Tuning a minibinder against PhnG

A tryptophan lies exposed on a β-strand of the target, offering a binder its broad aromatic ring. The surrounding site combines hydrophobic strand residues with charged side chains, many of them glutamates. The target is alpha-D-ribose 1-methylphosphonate 5-triphosphate synthase subunit PhnG from Actinomycetota, and the binder is a 74-residue miniprotein.

Target sequence: MPDTLTRERRCELLAAAGHEEIVTLAERLLADGVPRPTVVQAPEVGMVVLQVREPVEETRFYLGEVLVTECSVELDGVPGWCMRSGDDRIAALAGALLDAVAAAGLPALTDIDALCAAVAERQAAEEAAEWADIQATTVAFEELT

Starting binder: RRVRERVRLPRDMLAVVRPIVRRFIANGDDGILSFLAALLGSDDGDASRAEVLAQVDRHDILDFPDNEVIIERF

Backbone model:
């Protein structure tokens, strides 16, 4: 593991966290005295419009839309931001708070890192399962030819 | 009423959008996967879902010019 998570990686892991784990942590930190942030953008449900670019002609193609929830907060001048797939407003608010707390370097960073580590382990397990499927398919195809 | 707007995201926050979109493609129907396989020059009929997704990642075909994302808001 790198010595420190980048903000990009932390934001990604917070966005992938489950509802209960991210909300529970956020509520615990607030009960423990983490300051309440200013809400800059209240949780808002929308869709990201997916476009892809054909590599030869560079023509753009609409592929679909992904339902997301976005939230922005500010903690003593430090912005926190979260965008998650789905329509879970509370989880998006929790994610934005945790991003701001981590970026501000508050003591609760240790707990946020632990949550991110758990999410990363879950992602690694998913990736390993996908790789096993690729290997099994490849071996079967090669044996048939 | 739905409104489309271009939202400029800082580069470090754009990284959150890519995995969300990637998962949408991974869960897409066979038509989406066939279209992407053809777009990326893959051989017909042999591409698995996992192979298509790996090619999407390899070619980085998701288009976020100037770190902008088009968002449709409700």
């Amino acid at each position: 593991m790198p010595d420190t998570l980048t903000r990009e990686r932390r934001c990604e892991l917070l966005a992938a966290a489950g509802h209960e784990e991210i909300v529970t942590l956020a509520e615990r930190l607030l009960a423990d005295g983490v300051p309440r942030p200013t809400v800059v953008q209240a949780p808002e449900v929308g869709m990201v419009v997916l476009q892809v670019r054909e590599p030869v002609e560079e023509t753009r193609f609409y592929l679909g839309e992904v339902l997301v929830t976005e939230c922005s907060v500010e903690l003593d001048g430090v912005p926190g931001w979260c965008m998650r797939s789905g329509d879970d407003r509370i989880a998006a608010l929790a994610g934005a708070l945790l991003d701001a707390v981590a970026a501000a370097g508050l003591p609760a960073l240790t707990d946020i890192d632990a949550l991110c580590a758990a999410v990363a382990e879950r992602q690694a397990a998913e990736e390993a399962a996908e790789w096993a499927d690729i290997q099994a398919t490849t071996v079967a195809f090669e044996e048939l030819t | 009423r739905r409104v489309r707007e271009r939202v400029r995201l800082p580069r470090d926050m754009l990284a959150v959008v890519r995995p969300i979109v990637r998962r949408f493609i991974a869960n897409g129907d066979d038509g989406i996967l066939s279209f992407l396989a053809a777009l990326l020059g893959s051989d017909d009929g042999d591409a698995s879902r996992a192979e298509v997704l790996a090619q999407v990642d390899r070619h980085d075909i998701l288009d976020f010019p100037d770190n902008e994302v088009i968002i449709e808001r409700f």

Nothing here is measured in a laboratory: the structures are predicted, and each effect is judged from the computed interface. Every mutant is built on the template, meaning the best design so far, and compared with it.

1. Met13→Arg is strongly favored by the calculation and becomes the template. In the binder's first helix, both the old and the new side chain rest against target Trp81. Arginine may suit that ring better through a cation–π interaction, though this is an inference, since it gains no new partner.

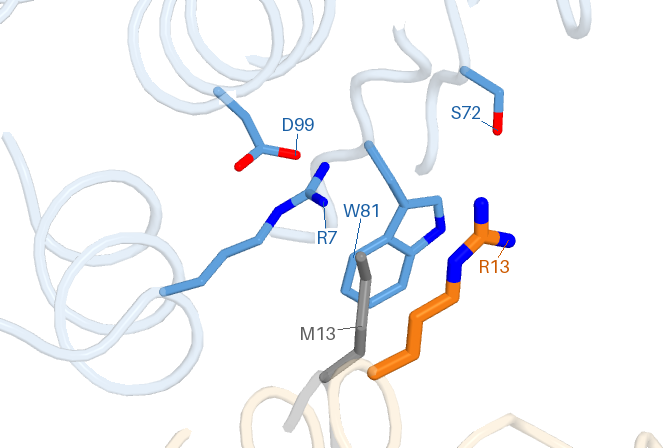
Met13→Arg beside target Arg7, Ser72, Trp81 and Asp99, with the old side chain gray, the new one orange and target residues blue. Dashes in these pictures mark polar contacts in a single prediction; the text counts only contacts that most of the models share.

2. Asp12→Arg/Phe24→Tyr is predicted to strengthen binding, and both changes are kept. Asp12 only grazes target Glu8, whereas arginine lies along target Arg7, Glu8 and Cys11 and forms a salt bridge with Asp99, despite the like charge of Arg7. Tyr24 retains the phenylalanine's contacts with target Leu50 and Val66. Position 12 changes more visibly, but the two effects are not separated.

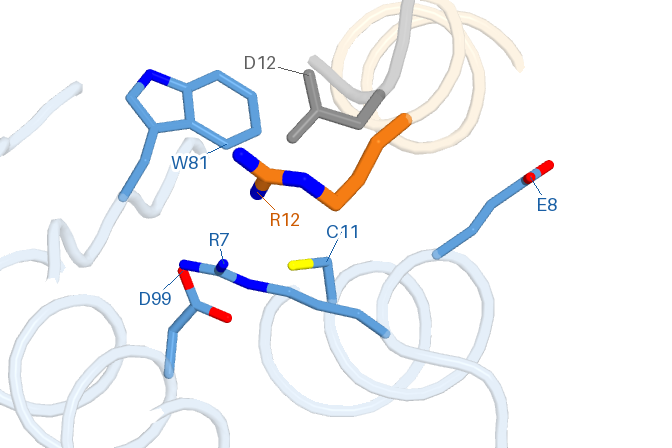
Asp12→Arg with target Arg7, Glu8, Cys11 and Asp99.

3. Arg13→Glu/Phe35→Tyr is disfavored, so the template stays. Glu13 still touches target Trp81 but brings a negative charge near target Glu70. In the second helix, Tyr35 keeps target Leu63 and loses Phe61. Either charge repulsion or the lost aromatic contact could be responsible.

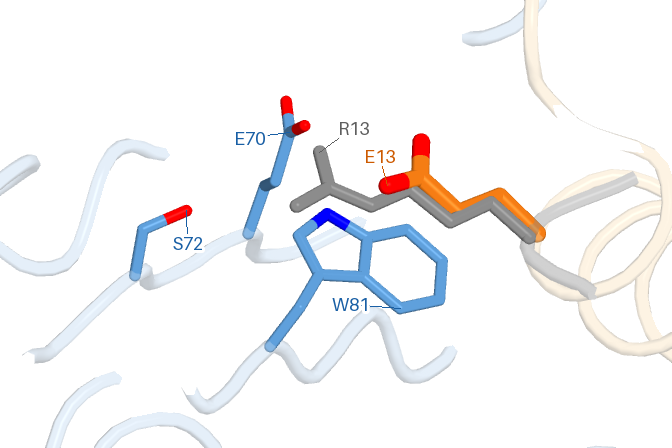
Arg13→Glu with target Glu70, Ser72 and Trp81.

4. Arg12→Trp/Arg23→Ala/Phe35→Trp is predicted to weaken binding. Trp12 reaches target Trp81 but gives up the salt bridge to Asp99, and Ala23 loses a faint contact with target Gln123. The larger ring at 35 adds target Val52, while binder Asp63 loses its backbone hydrogen bond to target Gln51. The extra packing may not repay the lost polar interactions.

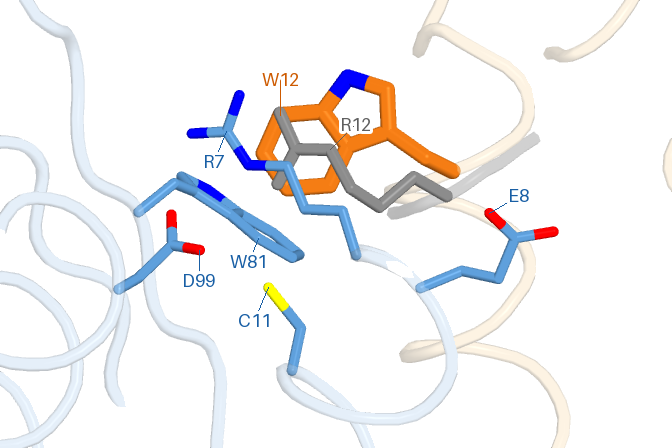
Arg12→Trp among target Arg7, Glu8, Cys11, Trp81 and Asp99.

5. The changes Arg12→Lys/Ile70→Lys/Glu72→Lys are disfavored by the calculation. Lys12 keeps only target Glu8. On the binder's second strand, the backbone pairing survives, Lys70 hydrogen-bonds to target Gln51, and Lys72 turns a like-charge approach to target Glu65 into a salt bridge. However, binder Arg4 loses its own bridge to that glutamate, so the new ion pair may merely replace an old one.

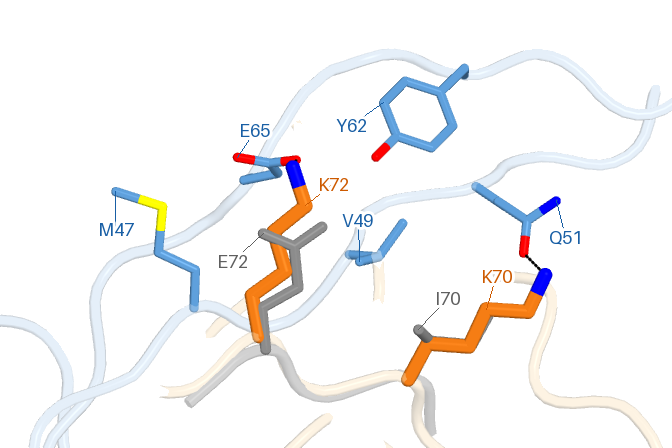
Ile70→Lys/Glu72→Lys opposite target Met47, Val49, Gln51 and Glu65.

6. With Arg4→Ala/Arg12→Lys/Leu39→Phe, binding is predicted to weaken greatly. Ala4 cannot form the salt bridge to target Glu65, and Lys12 loses target Asp99 and scarcely reaches Glu8. Phe39 adds target Val52 and Arg53 to the leucine's partners, Glu54 and Phe61, but binder Leu40 and Asp63 lose contacts nearby. Both the missing salt bridges and local crowding are plausible causes.

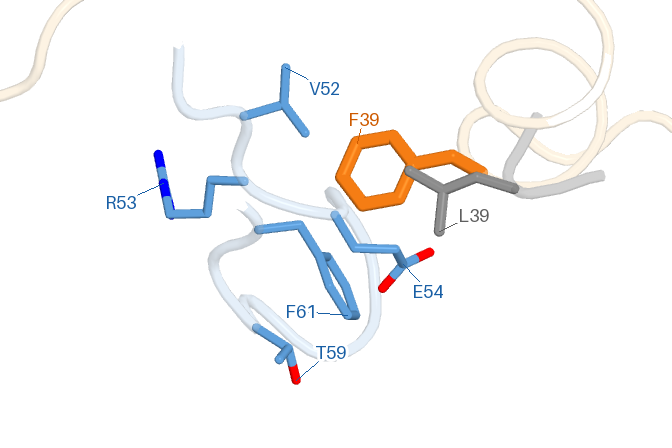
Leu39→Phe with target Val52, Arg53, Glu54 and Phe61.

7. Arg12→Tyr leaves predicted binding about the same, and the template keeps arginine. Tyrosine covers target Arg7, Glu8 and Cys11 without bridging to Asp99. This single change suggests that the salt bridge is dispensable when a large side chain still covers that patch.

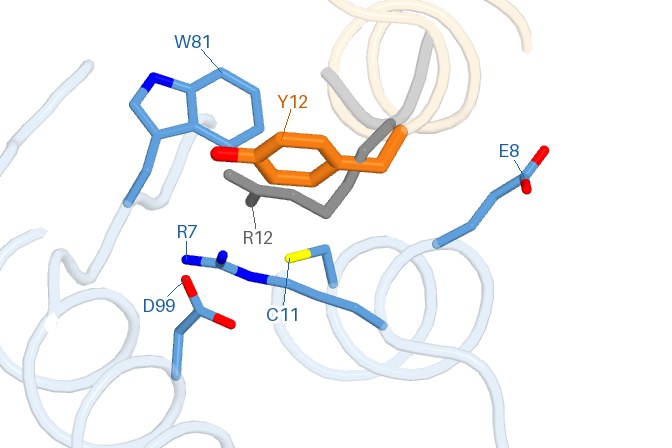
Arg12→Tyr beside target Arg7, Glu8, Cys11 and Asp99.

8. Phe64→Leu is disfavored by the calculation. Neither side chain at this loop position makes a lasting contact with the target, yet its neighbor Asp63 stops packing against target Val52 and Arg53. The phenylalanine may help indirectly, by shaping the loop.

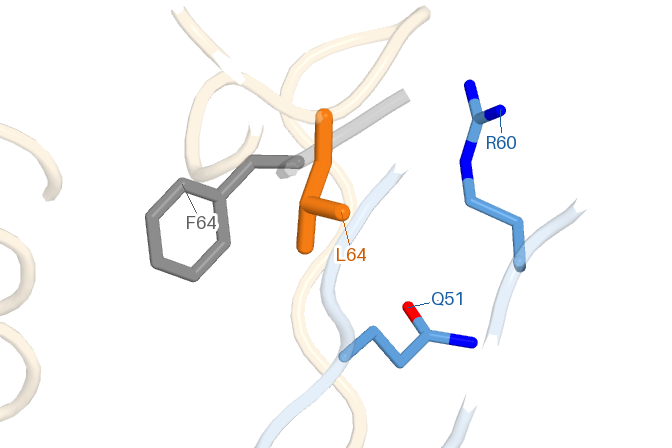
Phe64→Leu with target Gln51 and Arg60.

9. Arg13→Val/Tyr24→Lys/Glu51→Ile is strongly disfavored. The binder can no longer be placed reliably, so its new contacts are unknown. In the template, Arg13 meets target Trp81, Tyr24 covers target Leu50 and Val66, and Glu51 has no stable partner on the target. Shortening the first and charging the second could undermine two packing sites at once.

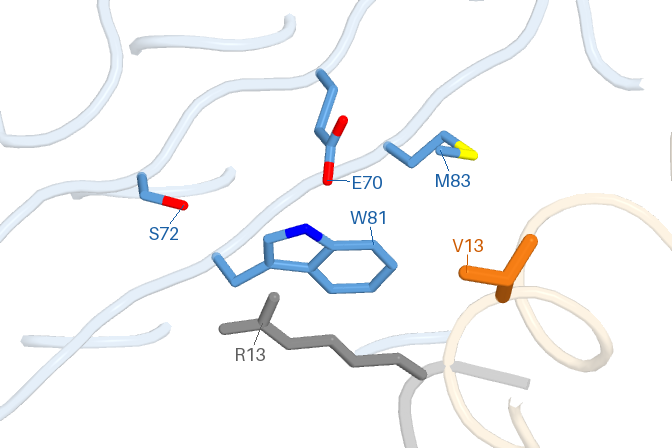
Arg13→Val, laid onto the template's pose, with target Glu70, Ser72, Trp81 and Met83.

10. Arg13→Ile/Pro65→His/Ile71→Phe is predicted to weaken binding sharply. Again the modelled complex is too uncertain to interpret. In the template, Pro65 only brushes target Arg60, and Ile71 lightly touches target Met47, Val48 and Met83. Like the previous mutant, this one puts a β-branched residue at 13, which is suggestive but does not isolate the cause.

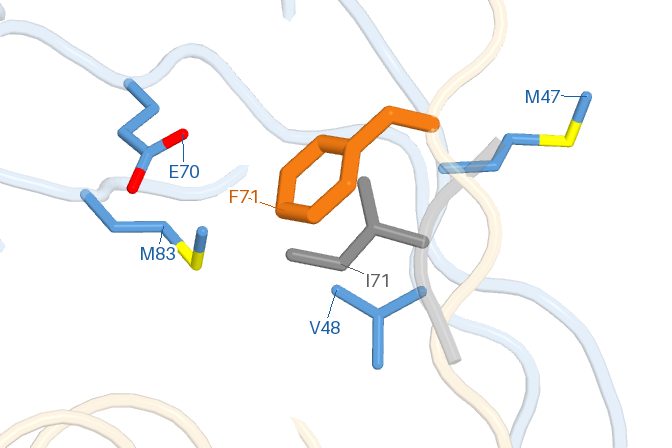
Ile71→Phe with target Met47, Val48, Glu70 and Met83.

11. Ala50→Leu/Ile70→His is heavily disfavored by the calculation. In the third helix, the new leucine keeps target Ile134 and adds Glu130. His70 preserves both the backbone hydrogen bond and the packing with target Val49. These contacts do not explain so large a drop.

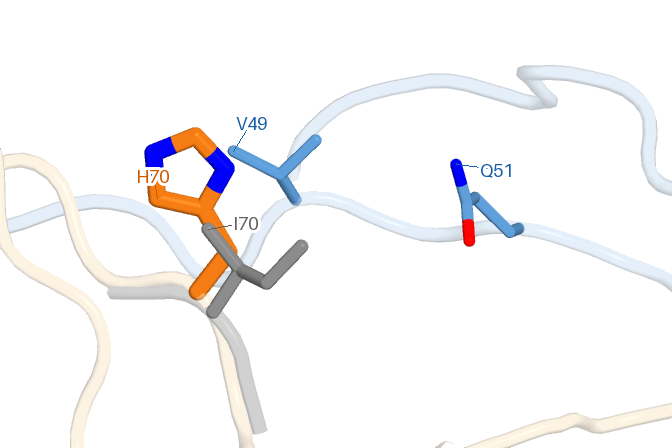
Ile70→His opposite target Val49 and Gln51.

12. For Arg13→Tyr/Ile20→Met/Leu36→Met, the prediction is much weaker binding. Tyr13 hydrogen-bonds to target Glu70 and Trp81, Met20 trades target Met83 for Val68, and Met36 touches target Val52 as well as Leu63. Meanwhile, binder Arg12 loses target Arg7 and Asp99, and binder Ile25 leaves target Leu50. The local gains may come at the cost of how the whole first helix sits.

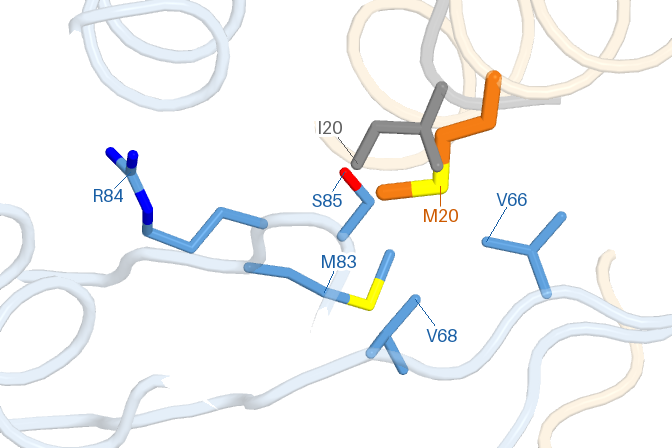
Ile20→Met among target Val66, Val68, Met83, Arg84 and Ser85.

13. Leu39→Met/Ile61→Phe/Ile70→Leu is disfavored. Met39 adds target Val52, and Leu70 holds target Val49 as isoleucine does. Phe61 still touches target Val52 but loses the backbone hydrogen bond to Arg53, while binder Leu40 and His59 both leave target Pro55. The bulkier ring may pry this loop away from the target strand.

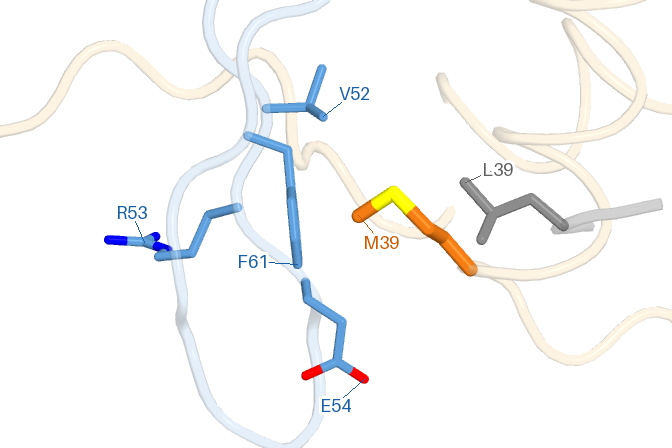
Leu39→Met with target Val52, Arg53, Glu54 and Phe61.

14. Pro19→Ala/Gly45→Pro/Ala50→Arg is favored by the calculation, and all three changes enter the template. Arg50 lies against target Trp131, whereas alanine touches Ile134, so a second arginine now meets a tryptophan. Ala19 just reaches target Glu12, and position 45 stays out of steady contact. Elsewhere, binder His59 gains a backbone hydrogen bond to target Arg53 as binder Asp63 loses one to target Gln51. Removing a helical proline and stiffening a loop could also help, so no single change earns the credit.

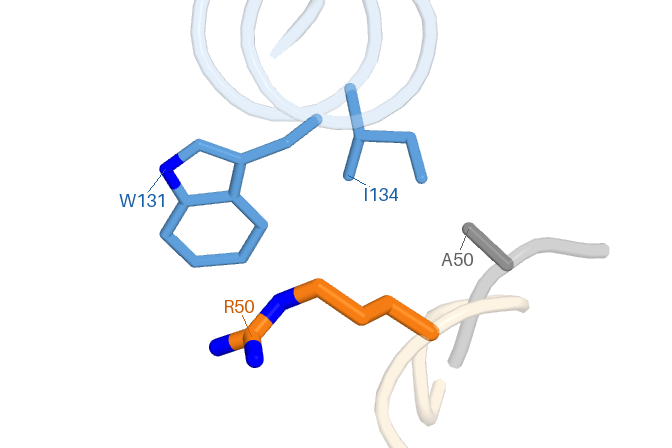
Ala50→Arg beside target Trp131 and Ile134.

15. Ala15→Lys/Val16→Lys/Ile70→Tyr is predicted to weaken binding greatly. Lys15 gains a salt bridge to target Glu8, and Tyr70 stays paired with target Val49. Lys16 keeps target Trp81 but exchanges Cys11 and Glu12 for the target's Ala15. Binder Arg12 loses target Glu8 and Cys11, perhaps displaced by the long, positive side chains a turn away.

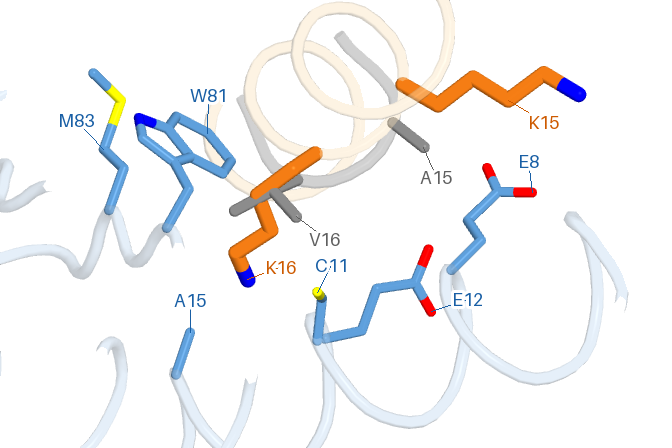
Ala15→Lys/Val16→Lys with target Glu8, Cys11, Glu12, Ala15 and Trp81.

16. Ala15→Gln/Val17→Lys/Glu72→Ala is strongly disfavored. Gln15 adds a hydrogen bond to target Glu12, but Lys17 brings a charged side chain against hydrophobic target Val48 and Met83. Ala72 removes the like charge near target Glu65 yet loses the backbone hydrogen bond to Met47. Binder His59 and Asp60 also lose their bonds to target Arg53, so the damage may have several sources.

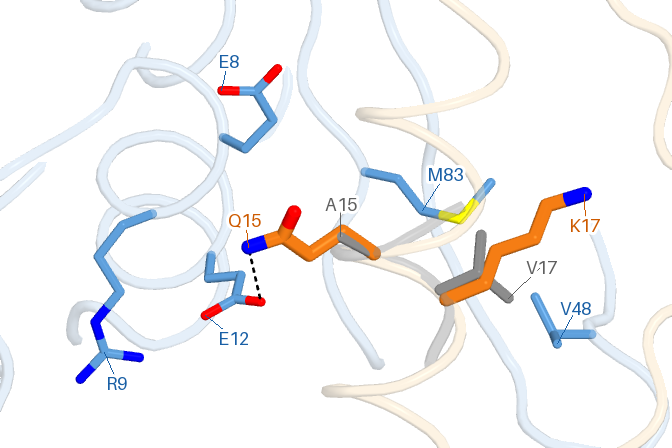
Ala15→Gln/Val17→Lys with target Glu8, Glu12, Val48 and Met83.

17. Val16→Lys alone is predicted to weaken binding. The lysine keeps target Trp81 and hydrogen-bonds to the backbone of Cys11, but it loses target Glu12, and binder Arg12 slips off target Glu8. A compact nonpolar residue seems to fit better here. The drop is smaller than in mutant 15, suggesting that the other changes there add to the cost.

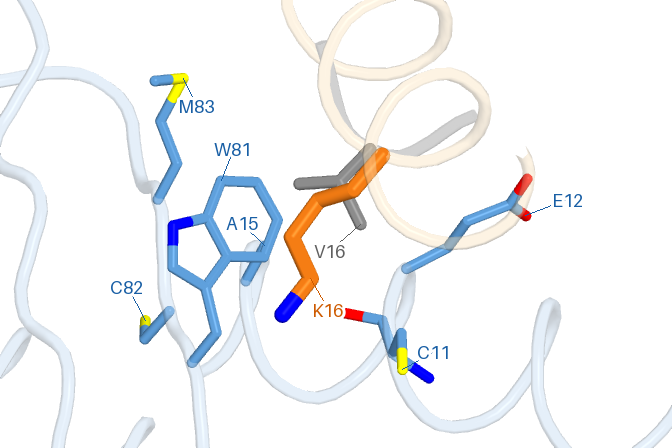
Val16→Lys among target Cys11, Glu12, Ala15 and Trp81.

The best design overall is mutant 14, which the calculation strongly favors over the start. It carries Asp12→Arg/Met13→Arg/Pro19→Ala/Phe24→Tyr/Gly45→Pro/Ala50→Arg.

Final binder: RRVRERVRLPRRRLAVVRAIVRRYIANGDDGILSFLAALLGSDDPDASRREVLAQVDRHDILDFPDNEVIIERF

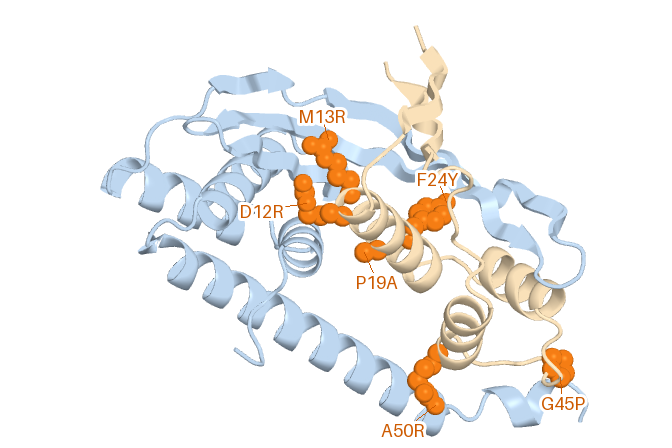
The whole final complex, with the target pale blue, the binder pale orange and side chains that differ from the start as orange spheres.

Against this target, the predictions favor arginine at binder position 13, facing target Trp81. Position 12 suits a large side chain that covers target Arg7, Glu8 and Cys11, with arginine and tyrosine about equal, and position 16 prefers valine to lysine. Arg50 against target Trp131 is favored together with Ala19 and Pro45.

The rest of the modelled interface relies on hydrophobic packing and backbone pairing. Binder Val17 and Ile20 meet target Met83, binder Val21, Tyr24 and Ile25 surround target Leu50, and binder Phe35, Leu36 and Leu39 cover target Phe61 and Leu63. Binder Ile61, Ile70 and Glu72 hydrogen-bond to the backbone of target Arg53, Val49 and Met47, while binder Arg4, Asp63 and Arg73 supply salt bridges.

The predictions argue against adding lysines simply because the site is acidic, against enlarging side chains that already pack, and against trimming Phe64 because it looks idle. Most of these warnings come from combined changes, but they share a pattern: a new contact often fails to pay when neighboring packing or backbone hydrogen bonds are lost.